The target is a dinitrogenase iron-molybdenum cofactor protein from Spirochaetota.

Target sequence: MEQKKMKIAFPSNDRKHVEEHFGHAKEFVFCTLENGKVEATEYVTPPAHAPGVIPAFVHEQGASAIITGGMGGMAVDIFKGHGIDVILGATGTIEENLETFIKGDLESTGSVCDHSHDHG

Starting antibody Fv, with VH and VL each numbered sequentially: VH: QVQLQESGPGLVKPSQTLSLTCSFSGFSVDKFIQLLGWIRQPSGKGLEWLAHINYRDETRYNPSLKSRLTISKDTSKNQVSLKITSVTAADTAVYFCARLFRFFSEDTSWGQGTLVTVSS VL: DIQMTQSTSSLSASVGDRVTITCRASQSVNDYLNWYQQKPGKAVKLLIYWASSLQSGVPSRFSGSGSGTDYTLTISSLQQEDFATYFCQQNNRAPFTFGQGTKLEIK

Computed backbone of the complex, before any changes:
Amino acid sequence: MEQKKMKIAFPSNDRKHVEEHFGHAKEFVFCTLENGKVEATEYVTPPAHAPGVIPAFVHEQGASAIITGGMGGMAVDIFKGHGIDVILGATGTIEENLETFIKGDLESTGSVCDHSHDHG
Amino acid sequence: QVQLQESGPGLVKPSQTLSLTCSFSGFSVDKFIQLLGWIRQPSGKGLEWLAHINYRDETRYNPSLKSRLTISKDTSKNQVSLKITSVTAADTAVYFCARLFRFFSEDTSWGQGTLVTVSS
Amino acid sequence: DIQMTQSTSSLSASVGDRVTITCRASQSVNDYLNWYQQKPGKAVKLLIYWASSLQSGVPSRFSGSGSGTDYTLTISSLQQEDFATYFCQQNNRAPFTFGQGTKLEIK
């Protein structure tokens, strides 16, 4: 039987809202989903932003996906290299985004970040 | 090992209801964030998505078939079923069940398909 | 709904050829784009997911590329077993719609 634990990362400055840019967030919120319910929520301060550091940090936390407002193409590629799915264009609360994700309705939209500013 | 197996009537008369069942092994239909769905293919034609159901029994239907479709999930039997009402010759097709993902697309799985012919 | 278009319905090629099959979405699918291979009497096979990731067990001659609305499946050196119908599908937003398919035939 396949037993896939699903942990989702959100950049957040207030533990409630998804931040526009993953590299500027004060914290990351990690929500663990099991049996269709949030079983754990963790708040972790990320390391200082530098190329590849945040994606490695998110990978080390065991996340399967990151949901954020924006991300540059190079950072997307680095996350994909870690096997981490990327959802862009997210707004609103973490709770709202989780509910939409659980329904299968969460759409990823195009990146709004300049490539030169986002070295994931 | 994940396996999907369709079961259907083979032959259905016009105006009747077509009923299909997909049996799953290697995972539970109600414990993962996944979309369990039905796709059909008329002979020599393309694939047409019909419906899906998630682990919480939330459903989505192909709007071109209007409300002729009903998808349901039976957790005790680990099965998903599809009903198509008022069938015509246009409903003759191979019907596939599939395990689809918004994330983890590499875990996508299809059944072998079952032919349903609508004929007098 | 997001419409997926494969402008070429059939394509003739010879063993050893480089083959390119294209797929266009009616709006950005942000790399949530899959490629499938279908042969008569055989199960549908996932080849490429997330636009460019190769599924386990799929030969490396298959590759995927593209972004936004425009995506491409490439077979670098066509083999006898590659003659099949190829479908794209987006999984960015339900309903997870398919292109109409491109049939690859022996020249």

All structures here are predicted, and every verdict on binding is computed from them rather than measured.

## Design 1: VH 55, VH 99 and VL 30

The replacements are Y to F at position 55 and R to K at position 99 in VH, with N to R at position 30 in VL. VH Y55 hydrogen-bonds to the backbone of target G36 and rests on I102, while VH R99 has no lasting contact. VL N30 hydrogen-bonds to target loop residues S108 and T109.

This variant is predicted to lose much of the starting affinity. No reliable complex emerges, so the cause could be the lost hydroxyl, the bulky arginine or a change within the antibody itself.

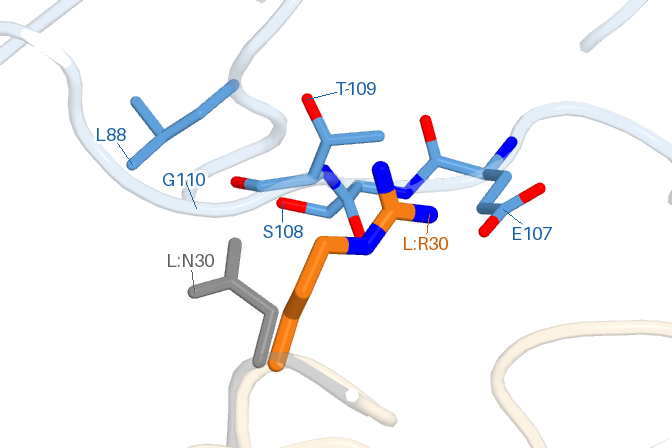
N to R at VL position 30, overlaid on the starting pose near target S108 and T109, with the old side chain gray, the new one orange and target residues blue. Only one of the repeated predictions is pictured each time, with dashes for its possible hydrogen bonds; the text goes by what most predictions agree on, which may be fewer bonds.

## Design 2: VH 32 and 33

VH takes F to I at position 32 and I to V at position 33. VH F32 lies against target Q3 and K4, and VH I33 meets a hydrophobic patch formed by target M6, L33 and F101.

In silico, affinity declines steeply relative to the running best, and the binding pose becomes uncertain. Both new side chains are hydrophobic but smaller, so CDR-H1 may no longer fill the space against the target.

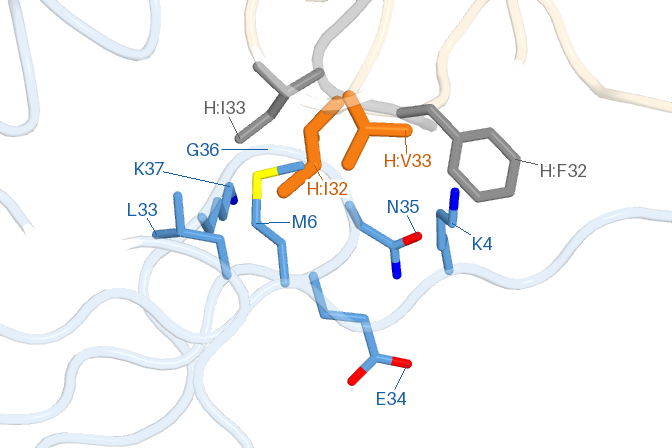
F to I at VH position 32 and I to V at VH position 33, overlaid on the starting pose near target K4, M6 and L33.

## Design 3: VH 56

The only replacement is R to F at position 56 of VH, in CDR-H2. The arginine forms a salt bridge with E99 and touches I102, both on a target helix.

Our calculations indicate that this strongly disfavors complex formation. Phenylalanine cannot form the salt bridge, but without a dependable pose, the contacts do not explain so large a drop.

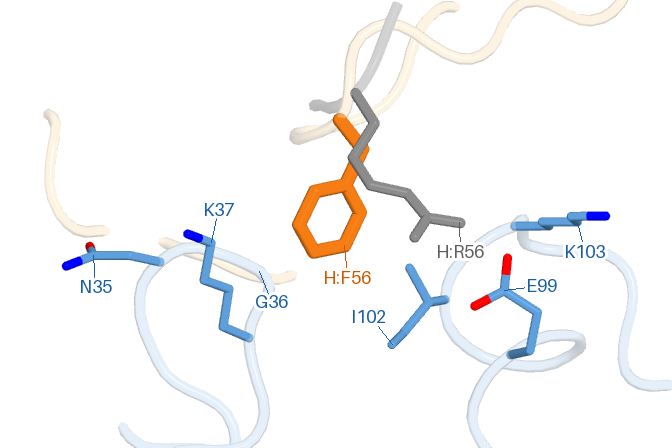
R to F at VH position 56, overlaid on the starting pose near target E99, I102 and K103.

## Design 4: VH 55, VH 102 and VL 50

This design combines Y to M at position 55 and R to M at position 102 in VH with W to M at position 50 in VL. VH Y55 contacts target G36 and I102, and VH R102 hydrogen-bonds to the backbone of target L106. VL W50 covers target K80, I84 and D85.

The prediction for these methionines: a much worse binder, with no settled pose. Flexible methionine may be a poor substitute for broad rings and polar groups, though the individual effects cannot be separated.

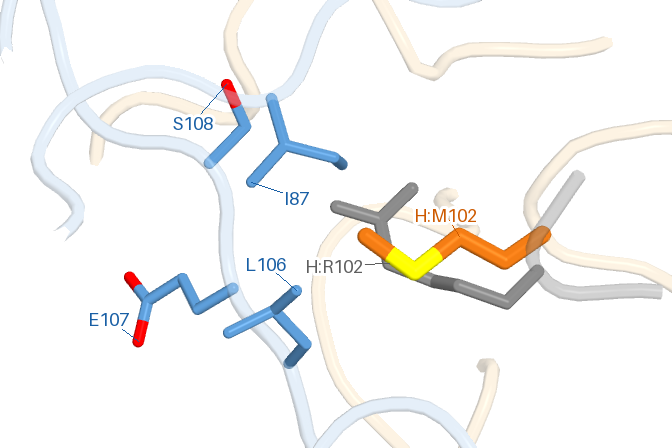
R to M at VH position 102, overlaid on the starting pose near target L106, E107 and S108.

## Design 5: VH 103

In CDR-H3, VH takes F to Y at position 103. The phenylalanine sits against target A65, D85, I87 and F101.

The tyrosine variant is predicted to gain a great deal of affinity and becomes the running best. The ring still meets target I87 and F101, trades A65 and D85 for G104 and L106, and the residue now hydrogen-bonds to the backbone of F101 and L106. Elsewhere, VH F32 gains contact with target I102.

Only a hydroxyl has been added, so the likely lesson is that this site offers backbone partners beside its hydrophobic surface. Tyrosine can use both.

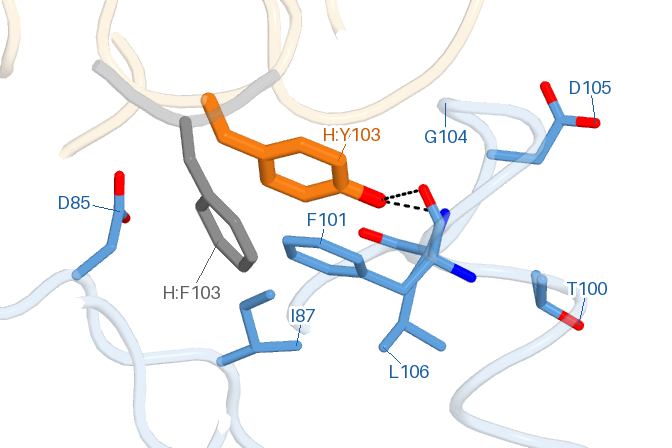
F to Y at VH position 103, with target I87, F101, G104 and L106.

## Design 6: VH 31, 55 and 56

VH receives K to E at position 31, Y to V at position 55 and R to Y at position 56. VH K31 touches target Q3, VH Y55 contacts target G36 and I102, and VH R56 pairs with target E99.

In silico, affinity is on par with the running best, which stays unchanged. VH E31 has no stable contact, VH V55 only grazes target I102, and VH Y56 leans on target K103. The salt bridge from VH R60 to target D105 also disappears.

New contacts may offset these losses: VH I33 forms a backbone hydrogen bond with target I102, and VH E58 pairs with target K103. In this setting, arginine at VH position 56 appears dispensable, despite design 3.

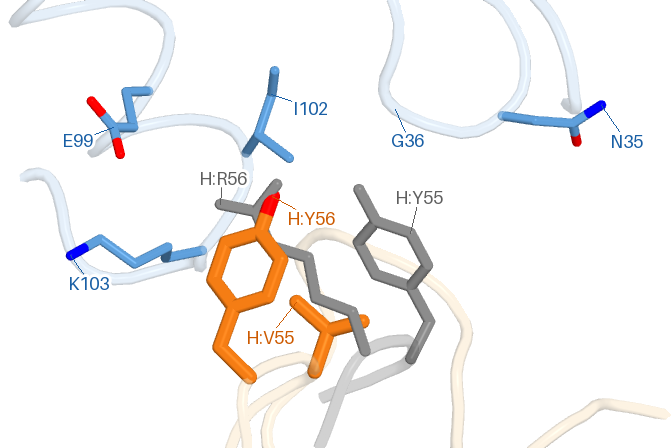
Y to V at VH position 55 and R to Y at VH position 56, with target G36, E99, I102 and K103.

## Design 7: VH 103, VL 32 and VL 92

Y to T at position 103 in VH accompanies Y to V at position 32 and N to G at position 92 in VL. VH Y103 hydrogen-bonds to target F101 and L106, VL Y32 to target D85 and V86, and VL N92 to target S108.

The calculations indicate that this combination heavily disfavors the complex, and they yield no trustworthy pose. Shrinking all of these side chains probably removes too much packing and hydrogen bonding at once.

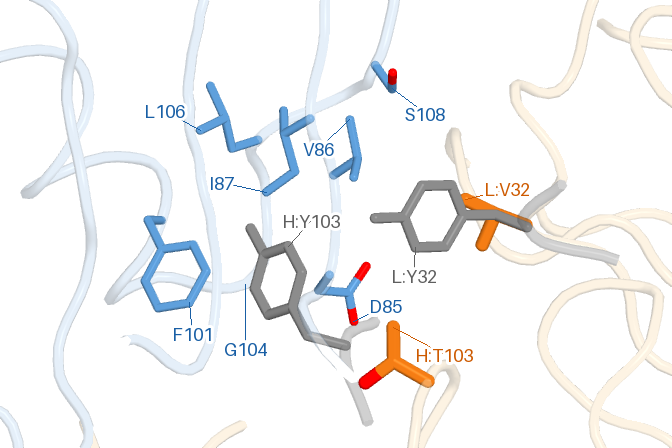
Y to T at VH position 103 and Y to V at VL position 32, overlaid on the running best's pose near target D85, I87 and F101.

## Design 8: VH 31, VH 107 and VL 32

The replacements are K to E at position 31 and D to N at position 107 in VH, plus Y to R at position 32 in VL. VH K31 touches target Q3, and VH D107 has no regular partner on the target. VL Y32 hydrogen-bonds to target D85 and the V86 backbone, and touches S108.

This variant gains predicted affinity, and all its replacements carry forward into the new running best. VL R32 keeps the bond to target V86 and forms a salt bridge with D85. Elsewhere, VH I33 gains a backbone bond to target I102 and VH E58 pairs with target K103, while VL D31 loses its salt bridge to target K80.

Neither new VH residue contacts the target steadily, which makes the charge pairing at target D85 a plausible, though unisolated, cause.

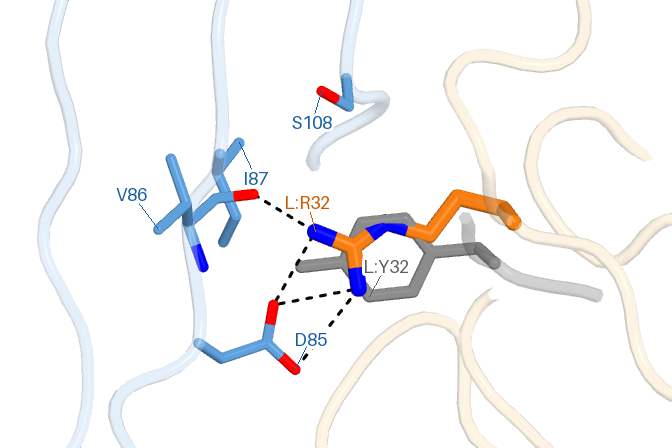
Y to R at VL position 32, with target D85, V86, I87 and S108.

## Design 9: VH 103 and 104

VH takes Y to T at position 103 and F to H at position 104. VH Y103 contacts target I87, F101, G104 and L106. VH F104 nestles among target M6, S64, A65, D85 and F101.

The computed result for this pair: a worse binder than the running best. VH T103 touches target D85 and F101 without the tyrosine's hydrogen bonds. VH H104 hydrogen-bonds to target S64 but covers only that residue and M6. Smaller, more polar side chains seem to fill this largely hydrophobic site poorly.

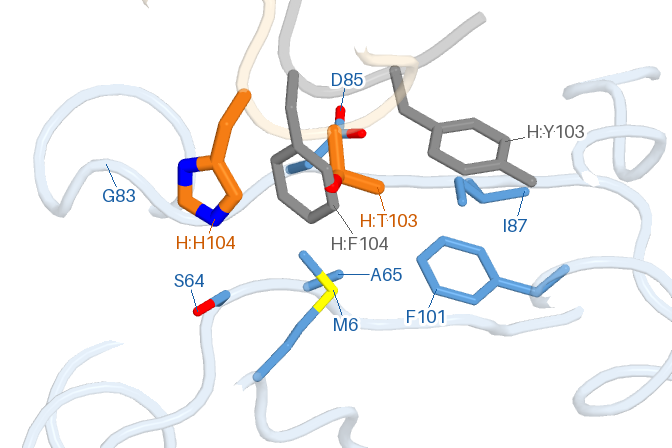
Y to T at VH position 103 and F to H at VH position 104, with target M6, S64, D85 and F101.

## Design 10: VH 33, VH 103 and VL 32

I to L at position 33 and Y to F at position 103 in VH join R to Y at position 32 in VL. VH I33 contacts target M6, F101 and the I102 backbone. VH Y103 bonds to target F101 and L106, and VL R32 pairs with target D85.

In silico, affinity falls below that of the running best. VH L33 retains target M6 and F101 but loses the backbone bond. The reversions give up the hydrogen bonds of VH Y103 and the salt bridge of VL R32. This agrees with designs 5 and 8, but leaves the leucine's own effect unknown.

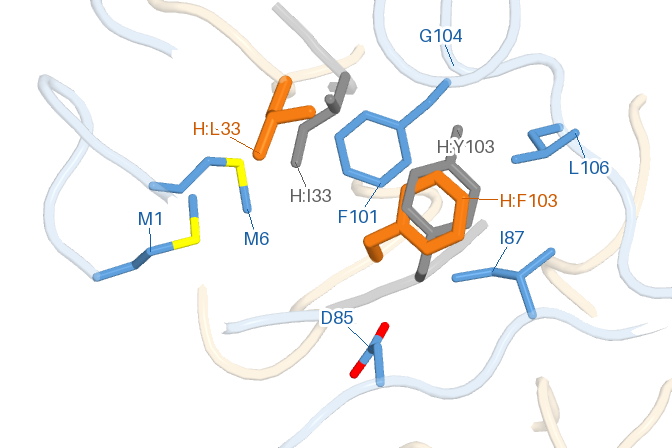
Y to F at VH position 103 and I to L at VH position 33, with target M6, I87, F101 and L106.

## Design 11: VH 54, VH 58 and VL 93

This design makes N to W at position 54 and E to Q at position 58 in VH, and R to N at position 93 in VL. VH N54 bonds to the backbone of target K103. VH E58 pairs with that lysine but lies near the like-charged target D105, and VL R93 pairs with target E107.

Our calculations indicate that these replacements disfavor complex formation. VH W54 hydrogen-bonds to target K103 and D105, VH Q58 to target K103, and VL N93 to target E107. These bonds probably cannot repay the lost salt bridges, which also include those from VH R60 and VH R102 to target D105.

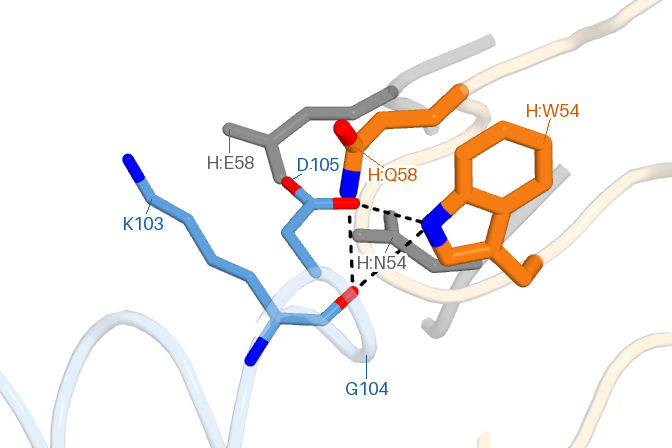
N to W at VH position 54 and E to Q at VH position 58, with target K103, G104 and D105.

## Design 12: VH 56, VH 104 and VL 52

VH takes R to I at position 56 and F to L at position 104, while VL takes S to N at position 52. VH R56 pairs with target E99, VH F104 spans the patch around target M6 and F101, and VL S52 hydrogen-bonds to target K80.

The modelled verdict on this set: a worse binder. VL N52 preserves its bond, but VH I56 merely brushes target K103, and VH L104 keeps only target D85. As in design 9, losing the phenyl ring at VH position 104 is a likely contributor.

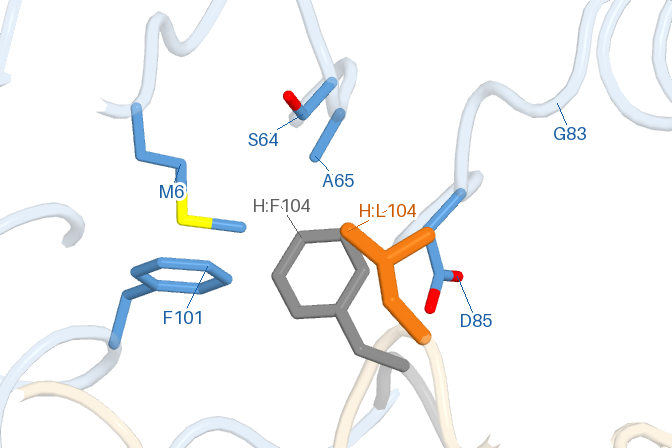
F to L at VH position 104, with target M6, S64, A65, D85 and F101.

## Design 13: VH 33

The single replacement is I to N at position 33 of VH. The isoleucine lies on target M6 and F101, and its backbone bonds to that of target I102.

The asparagine variant is expected to lose affinity. It only skims those residues, and VH Y103 loses its hydrogen bond to target F101. A polar amide appears ill-suited to this hydrophobic patch, and the disturbance seems to spread to CDR-H3.

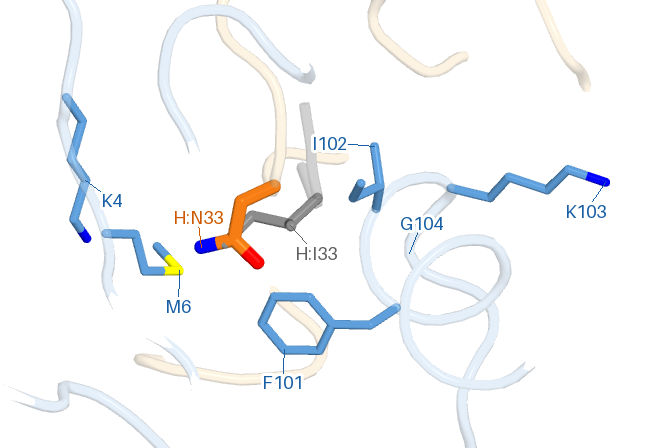
I to N at VH position 33, with target M6, F101 and I102.

## Design 14: VH 35, 55 and 60

VH receives L to E at position 35, Y to F at position 55 and R to A at position 60. VH L35 touches target G104, VH Y55 rests on target I102 and K103, and VH R60 pairs with target D105.

In silico, affinity drops far below the running best. VH F55 keeps its packing, but VH E35 and VH A60 make no lasting contact, and VH I33 loses its hold on target M6, F101 and I102. A charge in place of leucine may unsettle CDR-H1, although the other replacements could share the blame.

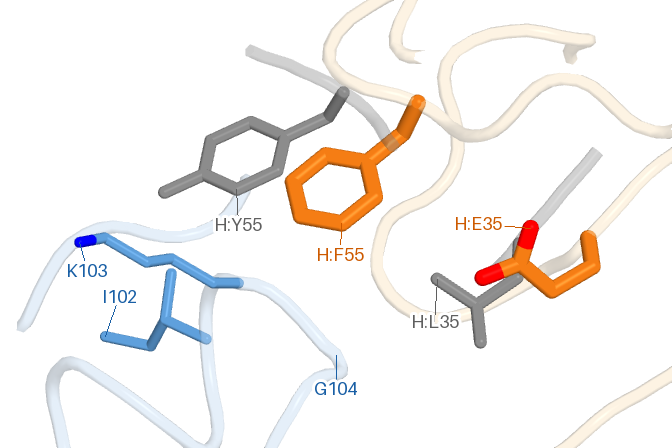
Y to F at VH position 55 and L to E at VH position 35, with target I102, K103 and G104.

## Design 15: VH 32 and VL 30

F to Y at position 32 in VH accompanies N to V at position 30 in VL. VH F32 now touches target M6, L33, N35, G36 and I102. VL N30 lies against target S108 and T109 and bonds to the G110 backbone.

Our calculations indicate that the pair favors complex formation, making this the running best. VH Y32 keeps most of the ring's contacts and hydrogen-bonds to the backbone of target E2 and K4. VL V30 gives up its hydrogen bond but reaches the hydrophobic target L88. Either replacement could drive the gain. Elsewhere, VH R102 gains a salt bridge to target E107 as VH R60 loses its own to target D105.

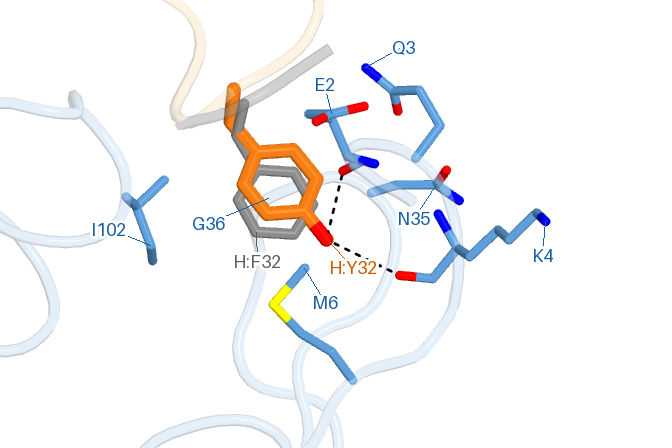
F to Y at VH position 32, with target E2, K4, M6 and I102.

## Design 16: VH 32, VH 103 and VL 52

The replacements are Y to K at position 32 and Y to R at position 103 in VH, with S to Y at position 52 in VL. VH Y32 bonds to the target backbone at E2 and K4, and VH Y103 does so at F101, D105 and L106. VL S52 bonds to target K80.

The prediction for this combination: a far worse binder, with no credible pose. Flexible, charged side chains probably cannot reproduce the packing of the VH tyrosines, and the larger VL residue may add crowding.

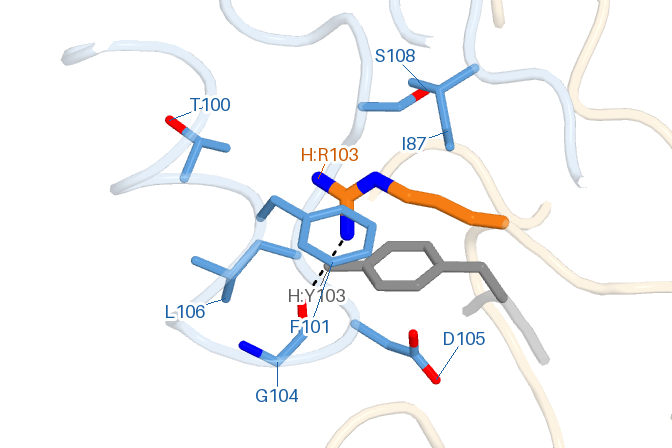
Y to R at VH position 103, with target I87, F101, D105 and L106.

## What the predictions favor

Design 15 is the best overall, with predicted binding far better than the start. In VH it carries K to E at position 31, F to Y at positions 32 and 103, and D to N at position 107. In VL it carries N to V at position 30 and Y to R at position 32.

Final sequence: VH: QVQLQESGPGLVKPSQTLSLTCSFSGFSVDEYIQLLGWIRQPSGKGLEWLAHINYRDETRYNPSLKSRLTISKDTSKNQVSLKITSVTAADTAVYFCARLFRYFSENTSWGQGTLVTVSS VL: DIQMTQSTSSLSASVGDRVTITCRASQSVVDRLNWYQQKPGKAVKLLIYWASSLQSGVPSRFSGSGSGTDYTLTISSLQQEDFATYFCQQNNRAPFTFGQGTKLEIK

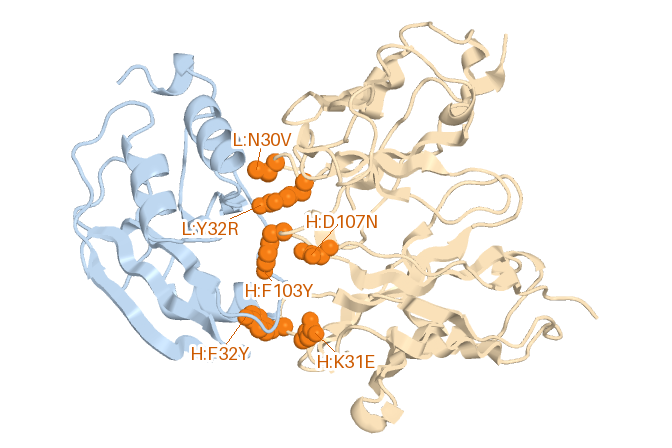
The final complex, with the target pale blue, the binder pale orange and side chains that differ from the start as orange spheres.

The predictions favor a hydrophobic center in which VH I33, Y103 and F104 cover target M6, I87 and F101. Tyrosine suits places where a ring can also reach the target backbone, most clearly at VH position 103 and possibly at VH position 32.

Around that center, they favor complementary charges: VL R32 against target D85, VH E58 against target K103, and VH R102 and VL R93 along the target's acidic D105 to E107 loop. VL W50 and VL V30 add hydrophobic packing. These preferences rest on combined replacements and are less certain. VH positions 55 and 56 can change in some settings, although phenylalanine alone at 56 fares badly.

The predictions argue against polar or charged replacements at VH positions 33 and 35, giving up the rings at VH positions 32, 103 and 104, and trading several salt bridges for neutral hydrogen bonds.